User: Which surface of the flagellar export chaperone FlgN, from Desulfomicrobiaceae, does this 63-residue minibinder cover?

Target: MEQLVVQSISRQAKGAQLLAMLLEEEHRLLRAGTPQAVAGVELMVQELVRQLAAERALVRRLLGGLGVERVGDLMAQMEEGSRAKCQEWLQALEAGEQKSARQSMINMDLAEALLQQTRGLLARIQRDVLPRESHVYTARGMWQRRAPDAALVHGRL

Starting binder: MFTAEDVLKMIEEGEDADDAMEILLDALEEDIKESDGDLDEALDNWIEAIEIIQKYREKKKKK

Predicted complex (target, then binder):
Amino acid sequence: MEQLVVQSISRQAKGAQLLAMLLEEEHRLLRAGTPQAVAGVELMVQELVRQLAAERALVRRLLGGLGVERVGDLMAQMEEGSRAKCQEWLQALEAGEQKSARQSMINMDLAEALLQQTRGLLARIQRDVLPRESHVYTARGMWQRRAPDAALVHGRL
Amino acid sequence: MFTAEDVLKMIEEGEDADDAMEILLDALEEDIKESDGDLDEALDNWIEAIEIIQKYREKKKKK
Repeated sequence: MEQLVVQSISRQAKGAQLLAMLLEEEHRLLRAGTPQAVAGVELMVQELVRQLAAERALVRRLLGGLGVERVGDLMAQMEEGSRAKCQEWLQALEAGEQKSARQSMINMDLAEALLQQTRGLLARIQRDVLPRESHVYTARGMWQRRAPDAALVHGRL
Repeated sequence: MFTAEDVLKMIEEGEDADDAMEILLDALEEDIKESDGDLDEALDNWIEAIEIIQKYREKKKKK
């Protein structure tokens, strides 16, 4: 039972490390302007988060079977060598979780900034490309005052 | 399973790091779809594969 808890914590630590690595790659893909690749990474991130939640639930069940409430309570019962190993994994897990949380916030801020940049570009395109009320320039358009329909104004990332 | 050794071979053969990462991520997505919960070995492999590409990128930056 002790071994199963430590093994789950080790998987969680590795999963958190992988999560941080995927989020770092997501940042690069956002900067590169590759929305389909970003979406692919997001699907992997969501699945990894789901699997980490399942591992957390497993630990809760195992601790319940051992009659303790927290991993720290179980660690107090461990031999020194086993406790040190478990502590090492817990520290790695916390580090991976913190890095992942920071990178997720960075990615969210970048995604929002890119969205605002895209909206600004679309506004400039509409001003320069779409017909305006004009008495002189409108030979090809034989310009009309109505706004062009949705095609240019419905773009999204 | 696409392995860290496969990534190493791509880099040694001169594959661009960004292309290698794209190939790796496509393979990982497929592995996740076909996985039935053998995470212990898979996690180590996935981490190592990504680290190889990251180290290669860092080498190029220092040049």

Expert: Its second and third helices cover a helical face where the target's hydrophobic Leu18, Met21 and Met44 lie among charged Arg11, Lys14, Glu24, Glu25, Arg28 and Glu47. All structures and outcomes here come from prediction, not experiment. Each trial makes replacements in the best binder so far, the baseline, and is compared with it.

User: What do G37V and Q54R do?

Expert: Predicted affinity rises. On helix 3, Gln54 hydrogen-bonds to target Glu24; arginine makes a salt bridge there, rests against target Met21 and hydrogen-bonds to its backbone. Loop position 37 has no lasting contact either way, so arginine is the likelier contributor, though it is not tested alone. Both replacements enter the baseline.

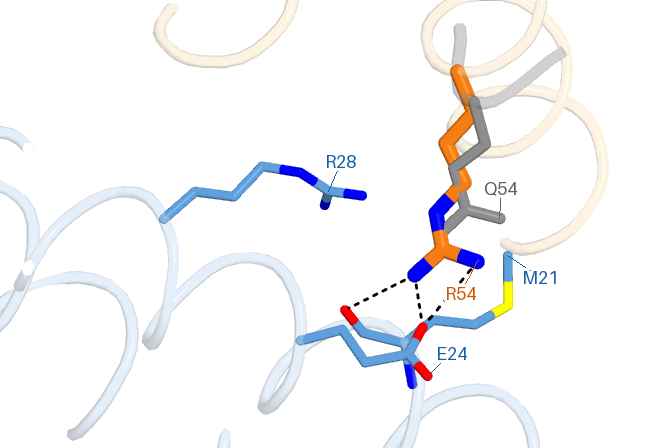
Q54R beside target Met21, Glu24 and Arg28, with the old side chain gray, the new one orange and target residues blue. The close-ups each come from a single predicted structure, whose polar contacts are dashed; the text follows the consensus of the predictions, so the two can differ.

User: What about L39N, L43D and I50L?

Expert: This variant is predicted to bind far more weakly, in a different pose. On helix 3, position 43 loses target Arg11 and Lys14, position 50 loses target Met21, and Asn39 only grazes target Leu58. Aspartate probably cannot replace leucine's nonpolar packing along those basic side chains.

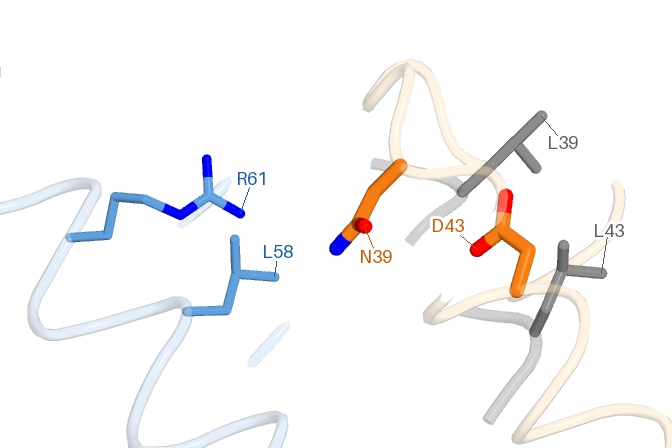
L43D and L39N near target Leu58 and Arg61, with the old binder laid onto the new pose.

User: And I47W with E51F?

Expert: The calculation strongly disfavors them and finds no reliable pose. In the baseline, Ile47 nestles among target Lys14, Gln17, Leu18 and Met21, and Glu51 also meets that methionine. Two aromatic rings may crowd this patch.

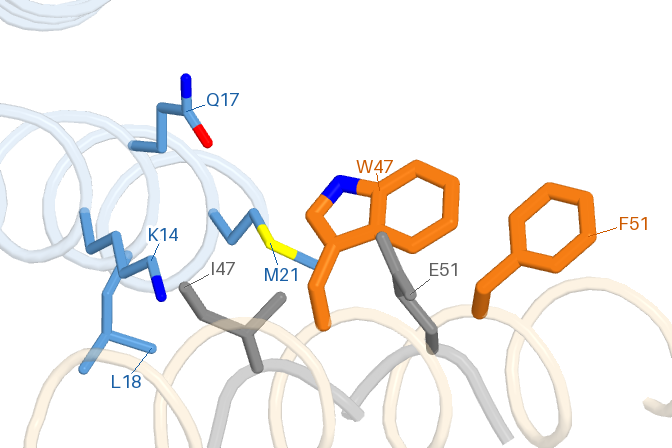
I47W and E51F with target Lys14, Gln17, Leu18 and Met21.

User: How do E29K, L43K and W46D fare?

Expert: Predicted affinity falls sharply, and the binder's placement becomes uncertain. Glu29 originally touches target Leu43, while the binder's Leu43 and Trp46 cover target Arg11, Lys14 and Leu18. Putting charges at those two hydrophobic positions plausibly makes them costly to bury.

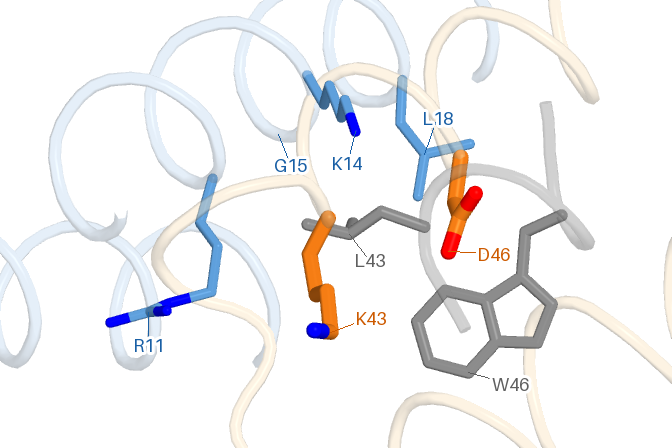
L43K and W46D laid onto the earlier pose, with target Arg11, Lys14, Gly15 and Leu18.

User: What happens with L43H and E51K?

Expert: Predicted affinity is much lower, and the pose shifts. His43 merely brushes target Arg11, where leucine lies against both it and Lys14, and position 51 loses target Met21. Lost packing at either site could be responsible.

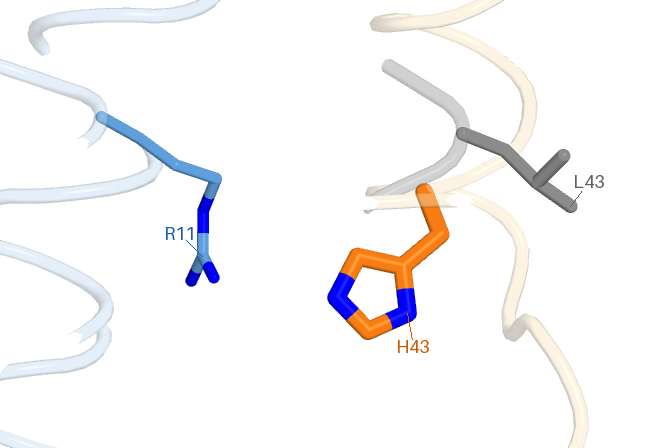
L43H near target Arg11, with the old binder laid onto the new pose.

User: And I32T with L39F?

Expert: The pair is heavily disfavored by the calculation. Ile32, on helix 2, sits against target Glu47 and Leu48, whereas the smaller, polar threonine hardly reaches Glu47. Phe39 meets target Gln51 more fully than leucine does, but that brings no net benefit.

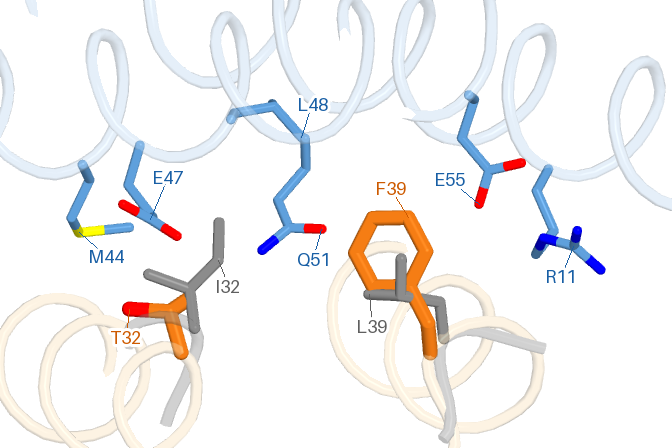
I32T and L39F with target Arg11, Met44, Glu47, Leu48, Gln51 and Glu55.

User: What follows from E29K, I32V and R54Q?

Expert: Predicted affinity falls. Position 29 moves from target Leu43 to Met44, Val32 keeps target Glu47 but loses Leu48, and Gln54 gives up arginine's salt bridge and backbone hydrogen bond. Shorter reach at 32 and 54 is a plausible cause.

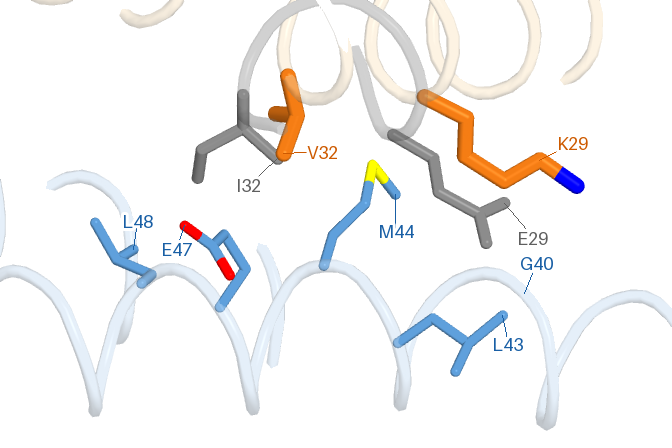
I32V and E29K with target Gly40, Leu43, Met44, Glu47 and Leu48.

User: How about M21K, L25Y and L28V?

Expert: The binder is predicted to bind much more weakly, with no dependable pose. In the baseline's helix 2, Met21 lies against target Glu25, Leu28 meets target Met44, and Leu25 makes only glancing contacts. Altered charge and shape may spoil that fit, but the effects cannot be separated.

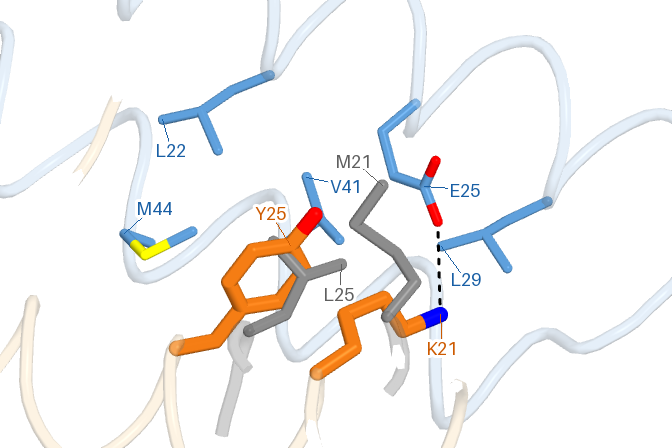
L25Y and M21K with target Leu22, Glu25, Leu29, Val41 and Met44.

User: And M21L with E51Y?

Expert: Predicted affinity is lower. Leu21 preserves the contact with target Glu25, while Tyr51 keeps target Met21 and adds a hydrogen bond to target Gln17. These contacts do not explain the decline.

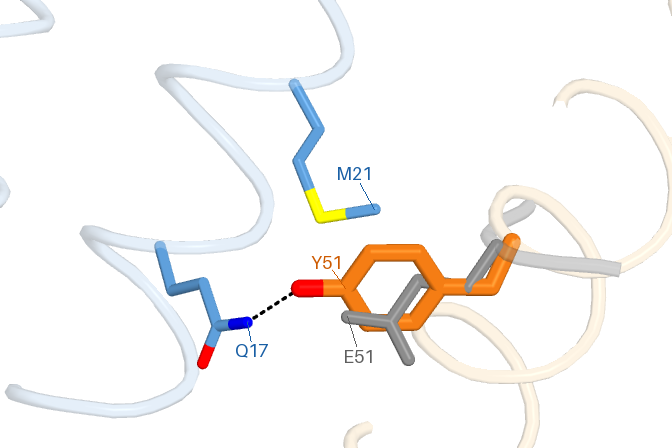
E51Y with target Gln17 and Met21.

User: What does the trial of L25Y, I50V and E51K show?

Expert: Predicted affinity falls steeply. Tyr25 gains packing against target Gly40, Val41 and Met44, and Val50 retains target Met21, which Lys51 now only skims. Elsewhere, Glu29 and Ile32 lose target Leu43 and Leu48 respectively, so the bulky tyrosine may disturb the seating of helix 2.

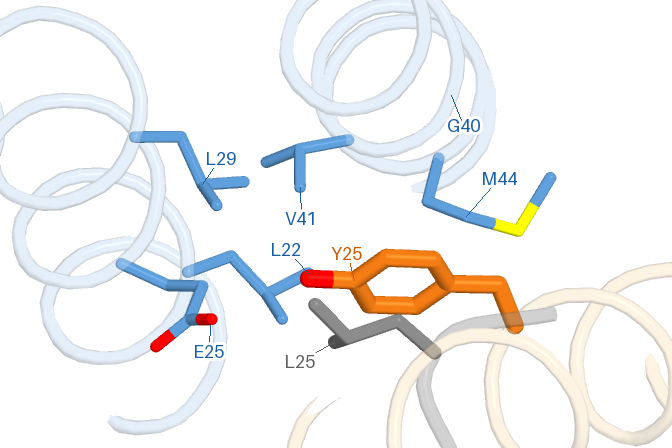
L25Y with target Leu22, Glu25, Leu29, Gly40, Val41 and Met44.

User: What about I47K and R54E?

Expert: They are strongly disfavored by the calculation, which cannot place the binder with confidence. In the baseline pose, Lys47 would bring charge against target Leu18 and Lys14, and Glu54 would face target Glu24, probably turning attraction into repulsion.

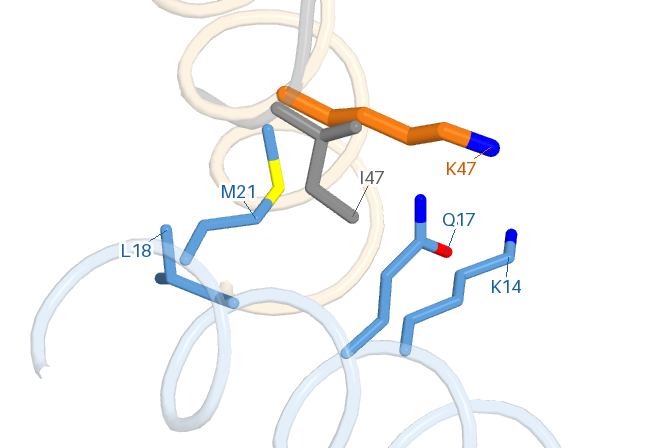
I47K laid onto the earlier pose, with target Lys14, Gln17, Leu18 and Met21.

User: And R54K with R57H?

Expert: This pair is predicted to bind far more weakly. Lys54 keeps the salt bridge to target Glu24 but loses both contacts with target Met21. His57, also on helix 3, still touches target Arg28 but no longer pairs with target Glu25. Arginine's reach and hydrogen bonding may matter alongside its charge.

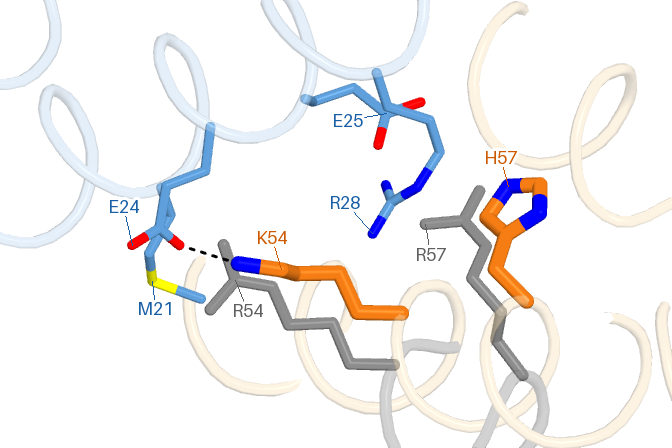
R54K and R57H with target Met21, Glu24, Glu25 and Arg28.

User: How do W46V and R57K fare?

Expert: Predicted affinity is far lower, and no trustworthy pose emerges. Valine may be too small to cover target Leu18 as tryptophan does, and lysine may not reproduce arginine's pairing with target Glu25.

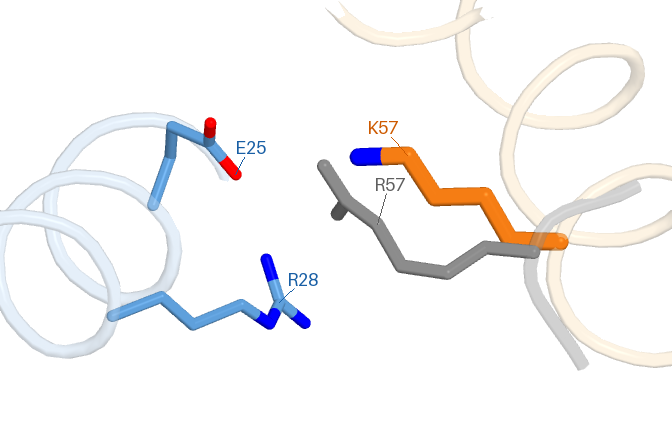
R57K with target Glu25 and Arg28.

User: What happens with L28A, E29R and L39K?

Expert: The variant is predicted to bind more tightly. Ala28 still meets target Met44, Arg29 extends its position's contact from target Leu43 to Met44 as well, and position 39 stays peripheral. Leu25 also settles against target Leu22, while Asp40 switches its salt bridge from target Arg11 to Lys14. A small residue beside a long one may seat helix 2 better. All three replacements join the baseline.

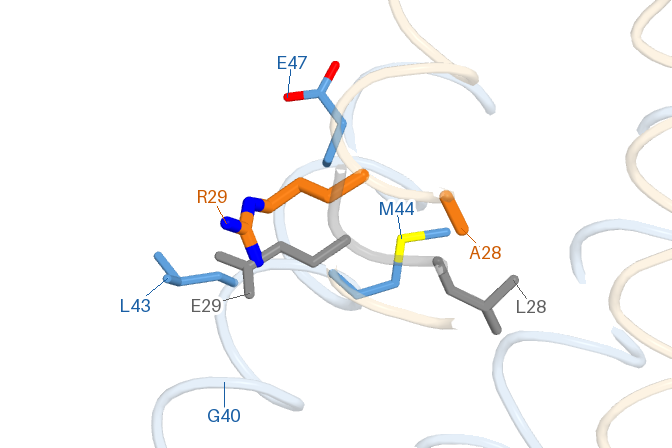
E29R and L28A with target Gly40, Leu43, Met44 and Glu47.

User: And M21I, I47L and I50R?

Expert: Predicted affinity falls a long way, leaving the pose uncertain. The binder's Met21 originally contacts target Glu25, while Ile47 and Ile50 share target Met21. Arginine may be hard to bury there, and the changed branching at 21 and 47 could also hurt.

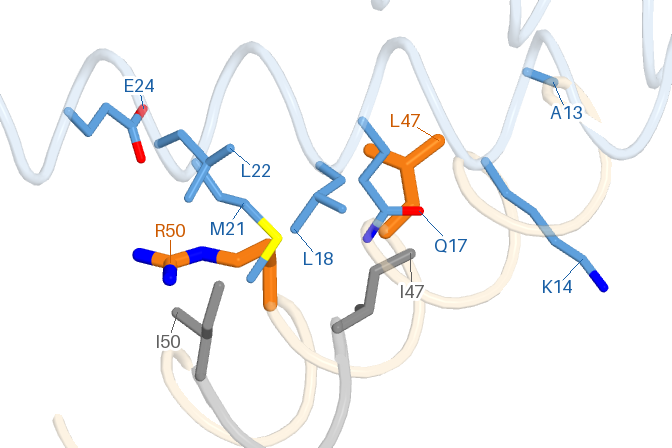
I50R and I47L laid onto the earlier pose, with target Ala13, Lys14, Gln17, Leu18, Met21, Leu22 and Glu24.

User: What do A28L and R29E do?

Expert: The calculation disfavors this reversal. Both positions still touch target Met44, but position 29 loses target Leu43, and Leu25 and Ile32 lose target Leu22 and Gln51 respectively. Because Lys39 stays, this trial supports Ala28 and Arg29 as a pair without separating them.

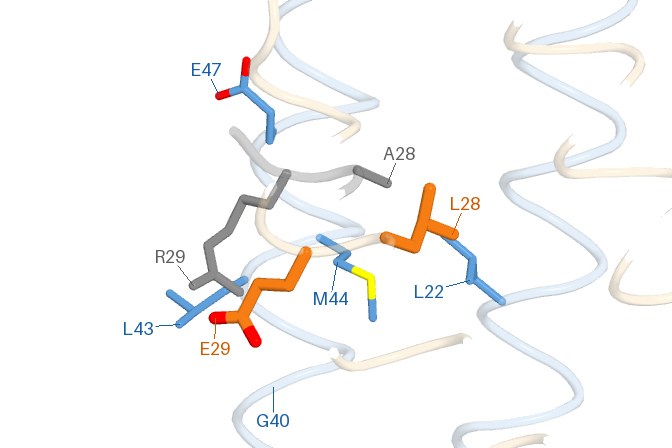
R29E and A28L with target Leu22, Gly40, Leu43, Met44 and Glu47.

User: Which design is best overall?

Expert: The one carrying L28A, E29R, G37V, L39K and Q54R. Its predicted affinity is much higher than the starting binder's, and its interface is modelled with confidence.

Final binder: MFTAEDVLKMIEEGEDADDAMEILLDAAREDIKESDVDKDEALDNWIEAIEIIRKYREKKKKK

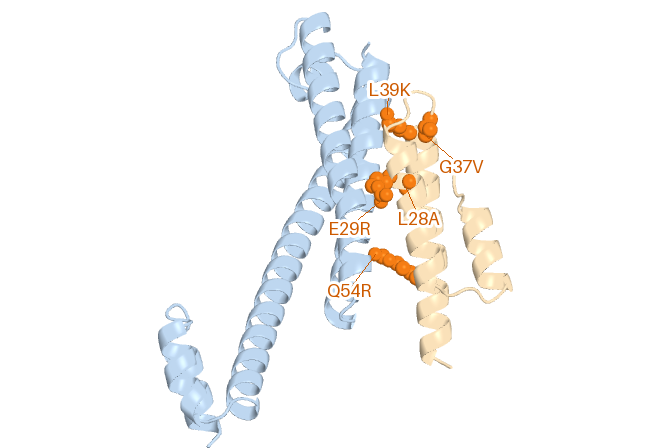
The final complex, with the target pale blue, the binder pale orange and side chains that differ from the start as orange spheres.

User: What does this target want from a binder?

Expert: The predictions favor a hydrophobic strip on helix 3, with Leu43, Trp46, Ile47 and Ile50 covering target Leu18, Met21 and the long side chains of Arg11 and Lys14. Complementary charges flank it: Asp40 and Asp44 pair with target Lys14, and Arg54 and Arg57 with target Glu24 and Glu25. On helix 2, they favor small Ala28 with long Arg29 over target Leu43 and Met44, and nonpolar Ile32 reaching target Leu48.

They disfavor variants that put charge into the strip, shorten the side chain at 32, replace either helix 3 arginine, or add aromatic bulk at 25, 47 or 51. Since the replacements come in groups, each single-position preference remains an inference.